Scientist: The target is the transglycosylase SLT domain-containing protein, with the sequence: MHFTQFKELVVIPTLKYLDPEIPYSETAADLLMMTAAHESLRCRYIKQYQGPALGVFQMEPATEKDIFDNYLIYRAPLLNKIKALMSEQDNQLIVNLGYATAMARVHYFRDHKALPLQNEDNYSAYIESLGDYAKRVYNTKEGKATPARYVTDYENWKADLY

The starting minibinder is: MSIFEKYNLSDKDIDELVELAKKRFPEATKEDLKKALEIALEYLDDGVNVEDQKPELVGRVVQVGYDIQLEKAKKQ

Folding the sequences together gives this model.
Amino acid sequence: MHFTQFKELVVIPTLKYLDPEIPYSETAADLLMMTAAHESLRCRYIKQYQGPALGVFQMEPATEKDIFDNYLIYRAPLLNKIKALMSEQDNQLIVNLGYATAMARVHYFRDHKALPLQNEDNYSAYIESLGDYAKRVYNTKEGKATPARYVTDYENWKADLY
Amino acid sequence: MSIFEKYNLSDKDIDELVELAKKRFPEATKEDLKKALEIALEYLDDGVNVEDQKPELVGRVVQVGYDIQLEKAKKQ
Repeated sequence: MHFTQFKELVVIPTLKYLDPEIPYSETAADLLMMTAAHESLRCRYIKQYQGPALGVFQMEPATEKDIFDNYLIYRAPLLNKIKALMSEQDNQLIVNLGYATAMARVHYFRDHKALPLQNEDNYSAYIESLGDYAKRVYNTKEGKATPARYVTDYENWKADLY
Repeated sequence: MSIFEKYNLSDKDIDELVELAKKRFPEATKEDLKKALEIALEYLDDGVNVEDQKPELVGRVVQVGYDIQLEKAKKQ
């Protein structure tokens, strides 16, 4: 997947659509790009081999169900925005990049910790803090996934000219 | 020291933030949204200027406000 195209044509428009129910920020866009960089190897695959995770953000159906049943059901304005992204087609996490992006953002937003602010004067501190955030919230089930791996996968994708 | 004092929030600043959250969540009381603001402020990084994160903070206040309403509903 082309980094700039995915960020500017899918991630940013989706996050702006969720605003103000989930506030837009440049940090949130970086976080989702970092998540896709790591979870699906730059959107290389859309289903976990021999596992339940689905789509470019590798969300499990159990997580998707939990978000609807225990979070969105109590937040009608946000629920309505999420449902408006969906079609009747099965496997929306796989076939619908906007829905997959929105659900990944909702998953992060359920965590109460504020996102770090972008810091051009100390980019290393910013991006390491973002890697820590991604590791902590998005999944720790694999013992090999580190904050540094999230950062490395993001930086390699961002630097890819092709 | 209160969490409001830690972030240098006056009563006017608190009222403004609660009003912004109330626009987003009209069903919540201002009392509950003020409590939600206290909780949300605990989740900011130390030393953050509230004005730099105001939209994020208001969104967090609404999020915690929904949690407060849910806890009240479970006790009925």

Colleague: All structures and binding changes here are computed predictions, not measurements.

Scientist: What happens with R60->H and L70->F, both in the binder's helix 4?

Colleague: The pair is predicted to be severely damaging, so the starting design remains the current lead. Binder R60 hydrogen-bonds to the target backbone at F109, D111 and K113, while L70 rests against target Y74. The variant cannot be placed reliably. Histidine may be too short for those bonds, but neither swap is tested alone.

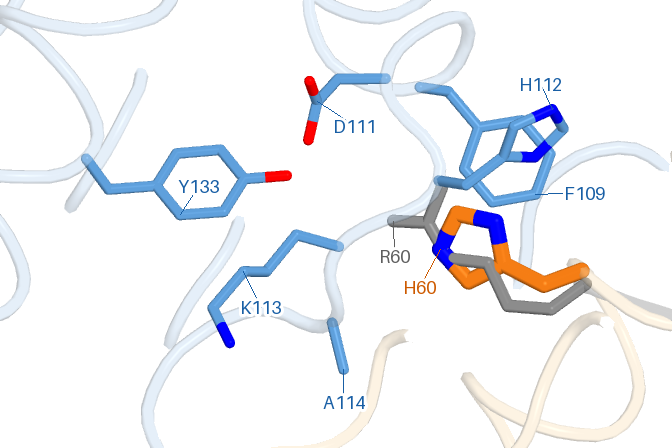
R60->H near target F109, D111 and K113, with the old side chain gray, the new one orange and target residues blue. The close-ups each come from a single predicted structure, whose polar contacts are dashed; the description keeps to bonds found in a majority of the models.

Scientist: What about Q63->N, in the same helix?

Colleague: That is predicted to stabilize the complex, and it enters the current lead. Asparagine keeps the hydrogen bonds to target Y71 and the F109 backbone. It gives up contacts with target R110 and H112, but adds packing against Y71 and a side-chain bond to R75. The shorter amide seems to fit this spot better.

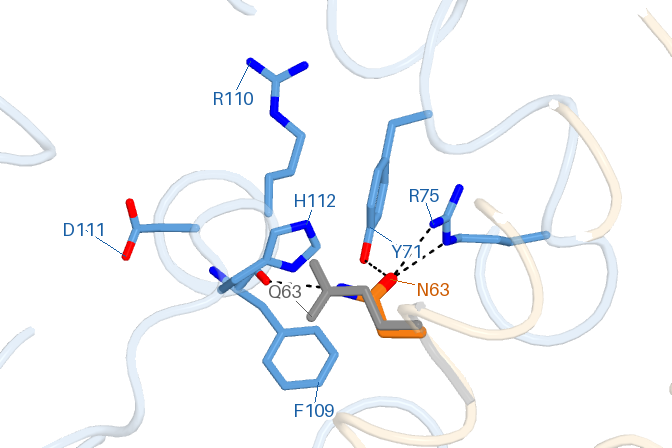
Q63->N among target Y71, R75, F109 and H112.

Scientist: And R24->W in helix 2, with Y43->V in helix 3?

Colleague: Together they are predicted to destabilize the complex greatly and are dropped. In the current lead, binder R24 touches target P20 and bonds to its backbone. Binder Y43 lies against target H112 and K113, with a main-chain hydrogen bond to A114. Valine may cover that loop poorly, but without a trustworthy structure, either swap could be responsible.

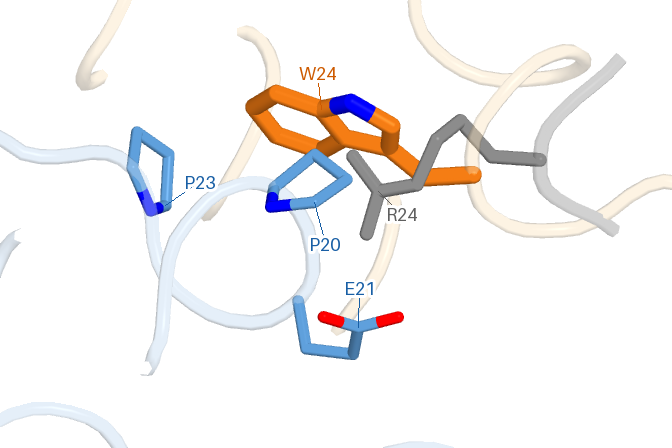
R24->W beside target P20, E21 and P23.

Scientist: How does R24->I fare with Q53->Y, in helix 4?

Colleague: This variant is predicted to be advantageous and becomes the current lead. Binder I24 still touches target P20, without the hydrogen bond. Glutamine 53 contacts target L117 and bonds to the L115 backbone, whereas tyrosine spreads over A114, L115 and L117 and bonds to both leucine backbones. A ring with a hydroxyl plausibly suits this nonpolar loop, though the two swaps' effects cannot be separated.

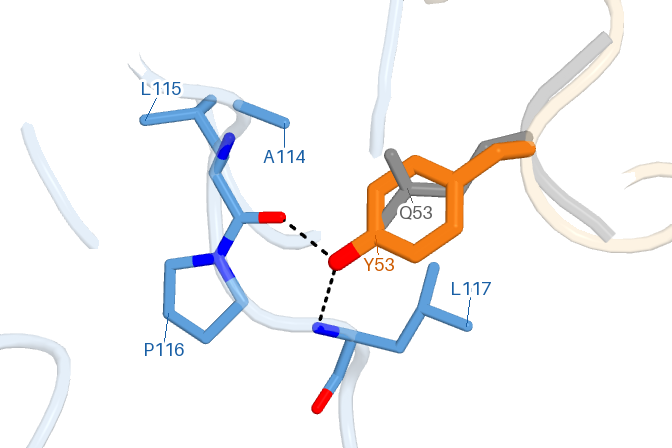
Q53->Y along target A114, L115, P116 and L117.

Scientist: What of Y43->E together with P55->D, in helix 4?

Colleague: They are predicted to be damaging, and the current lead stands. Binder E43 retains contact with target H112 and the main-chain bond to A114, but loses the packing against K113. Binder position 55 only grazes target P23 either way, so the lost aromatic surface is a possible cause.

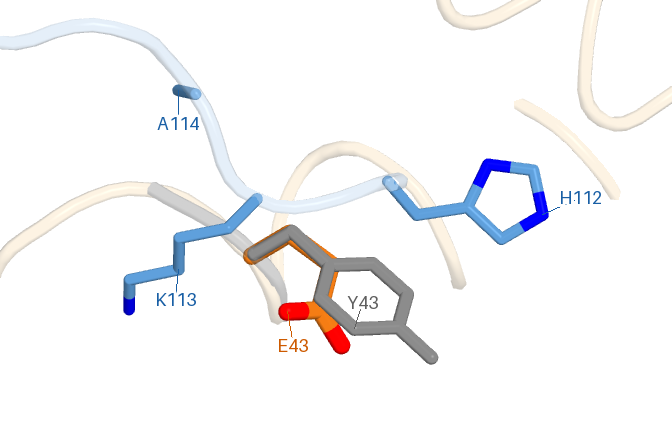
Y43->E next to target H112, K113 and A114.

Scientist: What does R60->F do alone?

Colleague: It is predicted to destabilize the complex sharply and is discarded. In the current lead, arginine lies against target F109 and A114 and bonds to the backbone of D111, H112 and K113. No dependable arrangement emerges for the variant, perhaps because a phenyl ring cannot donate those hydrogen bonds.

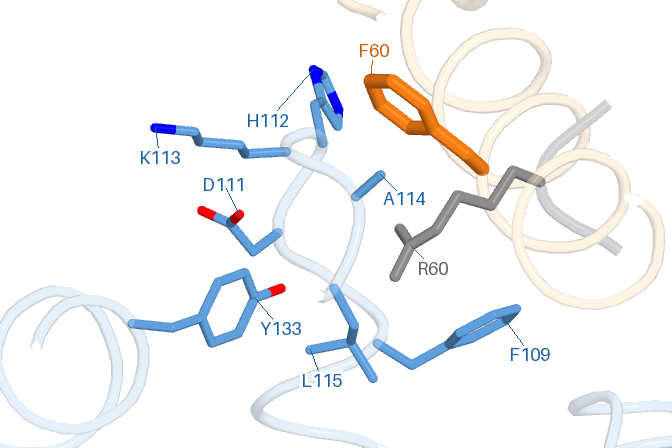
R60->F near target F109, D111, H112 and K113.

Scientist: And R60->V?

Colleague: Valine is also predicted to be highly damaging and is not kept. It touches only target H112, and arginine's bonds vanish. Binder Y43 also loses its contacts with target K113 and A114, and new packing by binder Y53 and Y66 does not compensate. Arginine's reach and hydrogen bonding apparently outweigh any repulsion from nearby target R105.

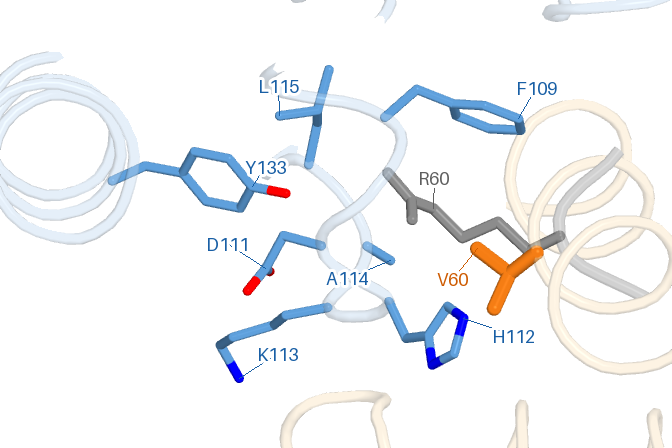
R60->V with target F109, H112, K113 and A114.

Scientist: How about E56->Y and N63->V, both in helix 4?

Colleague: The prediction is a large destabilization, so both are left behind. Binder E56 sits against target A114 and L115 and bonds to the L115 backbone, while N63 bonds to target Y71, R75 and F109. Valine cannot make side-chain hydrogen bonds, and tyrosine might crowd the loop, but the new contacts are too uncertain to tell.

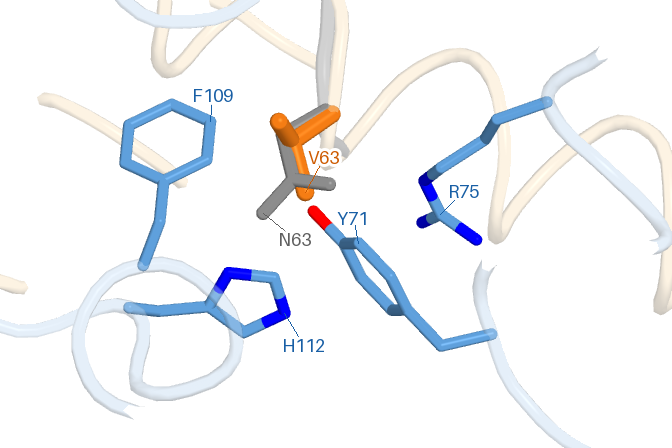
N63->V, overlaid on the earlier design's pose, near target Y71, R75 and F109.

Scientist: Further along that helix, what about Y66->F with D67->K?

Colleague: That combination is predicted to be very damaging and is set aside. Binder Y66 leans on target R75, while D67 forms a salt bridge with that arginine and a hydrogen bond to target H112. The variant has no reliable placement. Lysine would put positive charge beside R75, a plausible problem, though the missing tyrosine hydroxyl could also matter.

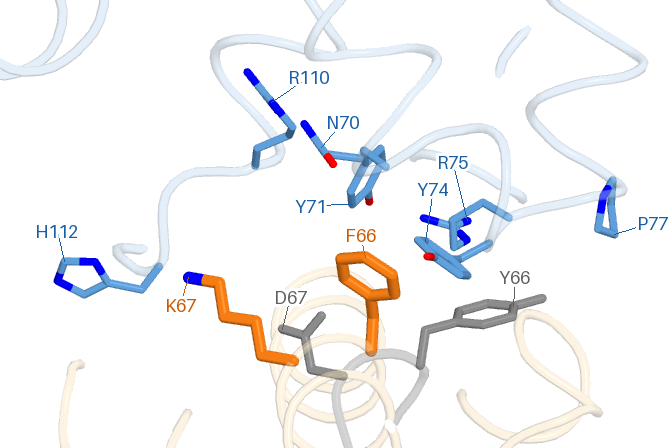
Y66->F and D67->K near target Y74, R75 and H112.

Scientist: What comes of P55->Y plus N63->E?

Colleague: They are predicted to destabilize the complex strongly, leaving the current lead unchanged. Binder Y55 hardly reaches target P23. Glutamate 63 keeps contact with target Y71 and F109 and gains a salt bridge to R75, but loses the backbone-mediated bonds to R75 and F109. Binder D52, Y53 and E56 also lose packing along the target's A114 to L117 loop. A new salt bridge need not improve a predicted interface.

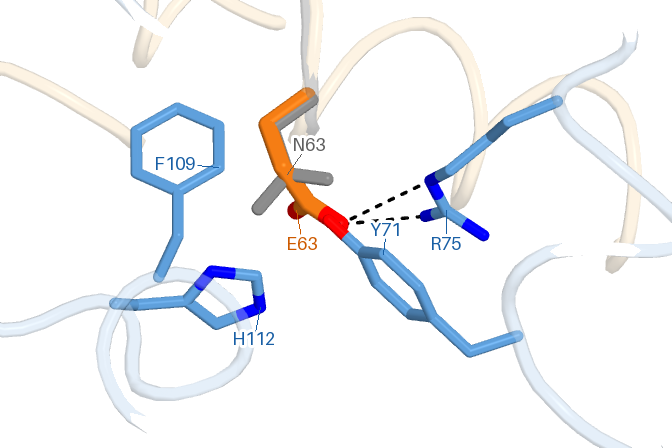
N63->E among target Y71, R75, F109 and H112.

Scientist: And Y66->S with D67->W?

Colleague: Severe damage is predicted, so neither carries forward. The variant's position on the target is unresolved. Serine lacks the ring that meets target R75, and tryptophan lacks the charge for the salt bridge, so either loss could contribute.

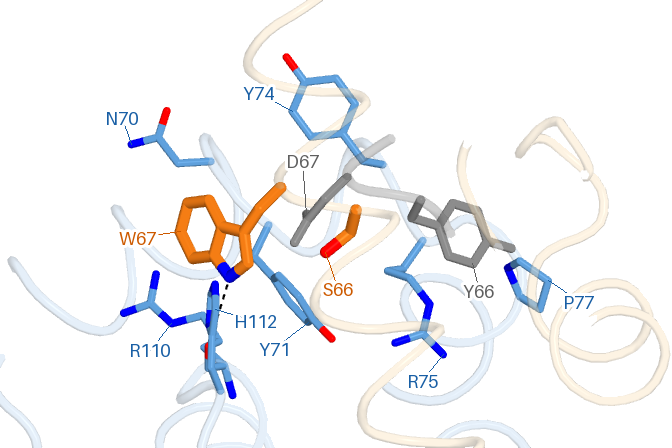
Y66->S and D67->W near target Y74, R75 and H112.

Scientist: What about L44->M, in the loop after helix 3?

Colleague: It is predicted to be tolerated, with essentially no change, and the current lead keeps leucine. Both side chains only brush target K113 and A114, so trading one nonpolar residue for another probably alters little.

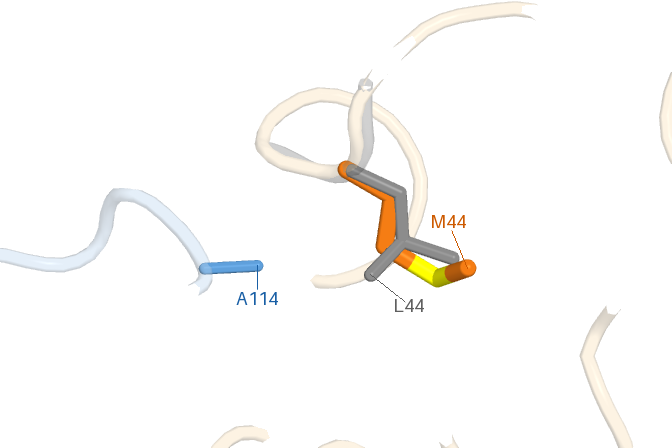
L44->M beside target A114.

Scientist: How does P55->D do alongside L70->Y?

Colleague: This pairing is predicted to stabilize the complex, and both swaps join the current lead. Binder D55 remains marginal to target P23, and Y70 meets target Y74 as leucine does. Target Y74 also gains packing from binder Y66 and a hydrogen bond from D67, although binder Y53 loses its packing against target L115. Fuller engagement of Y74 may explain the gain, but neither swap is isolated.

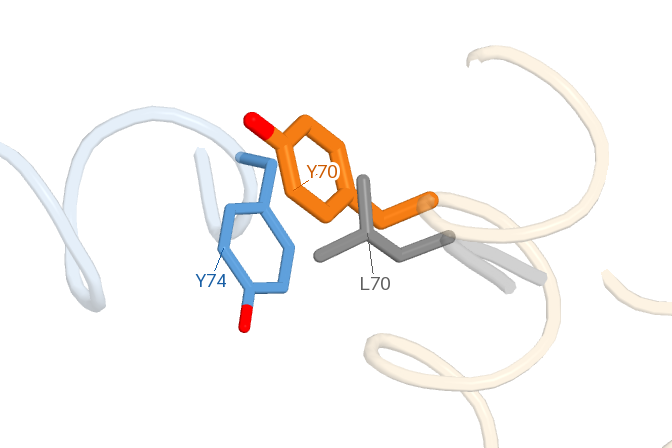
L70->Y beside target Y74.

Scientist: What happens with L44->S and G59->M, the latter in helix 4?

Colleague: The variant is predicted to be heavily damaging and is dropped. Binder L44 skims the target loop, and G59 scarcely meets target P23 and F109. Those light contacts do not explain the result, and no credible complex emerges. Methionine might clash where glycine leaves room, or serine might unsettle the binder's loop.

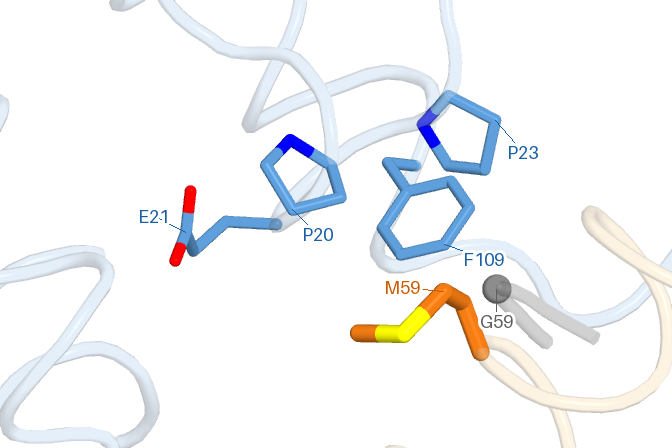
G59->M near target P20, P23 and F109.

Scientist: And Y66->V by itself?

Colleague: It is predicted to destabilize the complex greatly, so tyrosine stays. Valine still touches target Y74 and R75, and binder V64 gains contact with target H112. However, binder D67 loses its bond to target Y74, and I24 parts from target P20. The larger ring may help hold the binder's orientation.

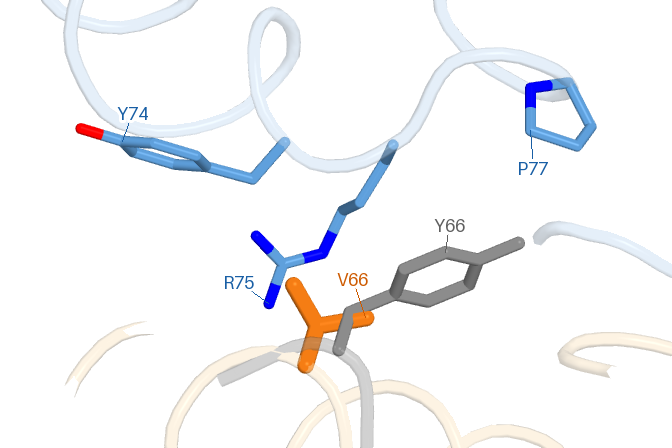
Y66->V with target Y74, R75 and P77.

Scientist: What about I24->E with R60->Q?

Colleague: These are predicted to be strongly damaging and are not adopted. Binder E24 still touches target P20. Glutamine 60 contacts target F109 and H112 and hydrogen-bonds to the histidine, which binder N63 and V64 now also meet, but arginine's backbone bonds disappear. That loss fits the other results at position 60, though placing a charge against proline may also cost something.

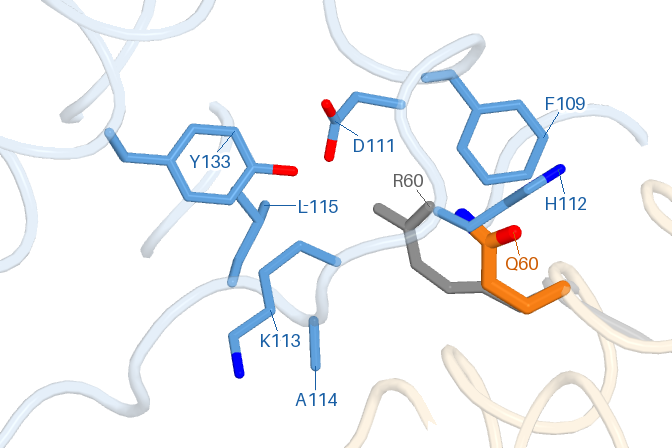
R60->Q near target F109, D111, H112 and K113.

Scientist: Which design comes out best overall?

Colleague: The one carrying R24->I, Q53->Y, P55->D, Q63->N and L70->Y. It is predicted to form a far more stable complex than the start, with a confidently modelled interface. Its sequence is: MSIFEKYNLSDKDIDELVELAKKIFPEATKEDLKKALEIALEYLDDGVNVEDYKDELVGRVVNVGYDIQYEKAKKQ

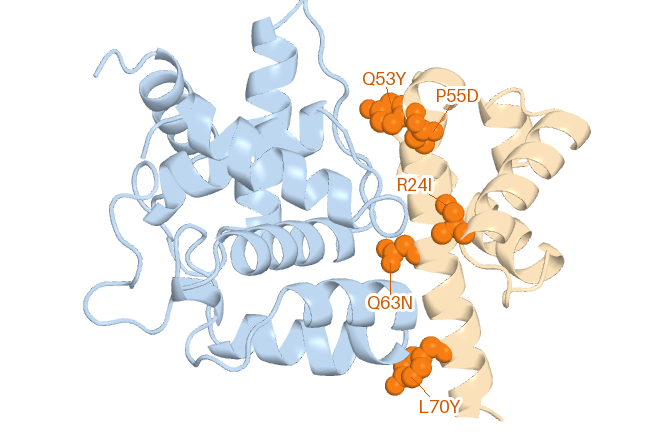
The final complex, with the target pale blue, the binder pale orange and side chains that differ from the start as orange spheres.

Scientist: So what does this target want from a binder?

Colleague: The predictions favor an interface carried mainly by helix 4. They prefer arginine at 60, reaching the target backbone from D111 to K113, and a short amide at 63 among target Y71, R75 and F109. Around target Y74 and R75, they favor tyrosine at 66. Paired swaps give less direct support for an acid at 67 and tyrosine at 70, for tyrosines at 43 and 53 along the target's H112 to L117 loop, and for isoleucine at 24 against target P20.

Binder position 44 accepts methionine, and 55 can carry aspartate. The predictions argue against replacing R60 or shrinking Y66 and, more tentatively, against removing the acid at 67, putting valine or glutamate at 63, or adding bulk at 59.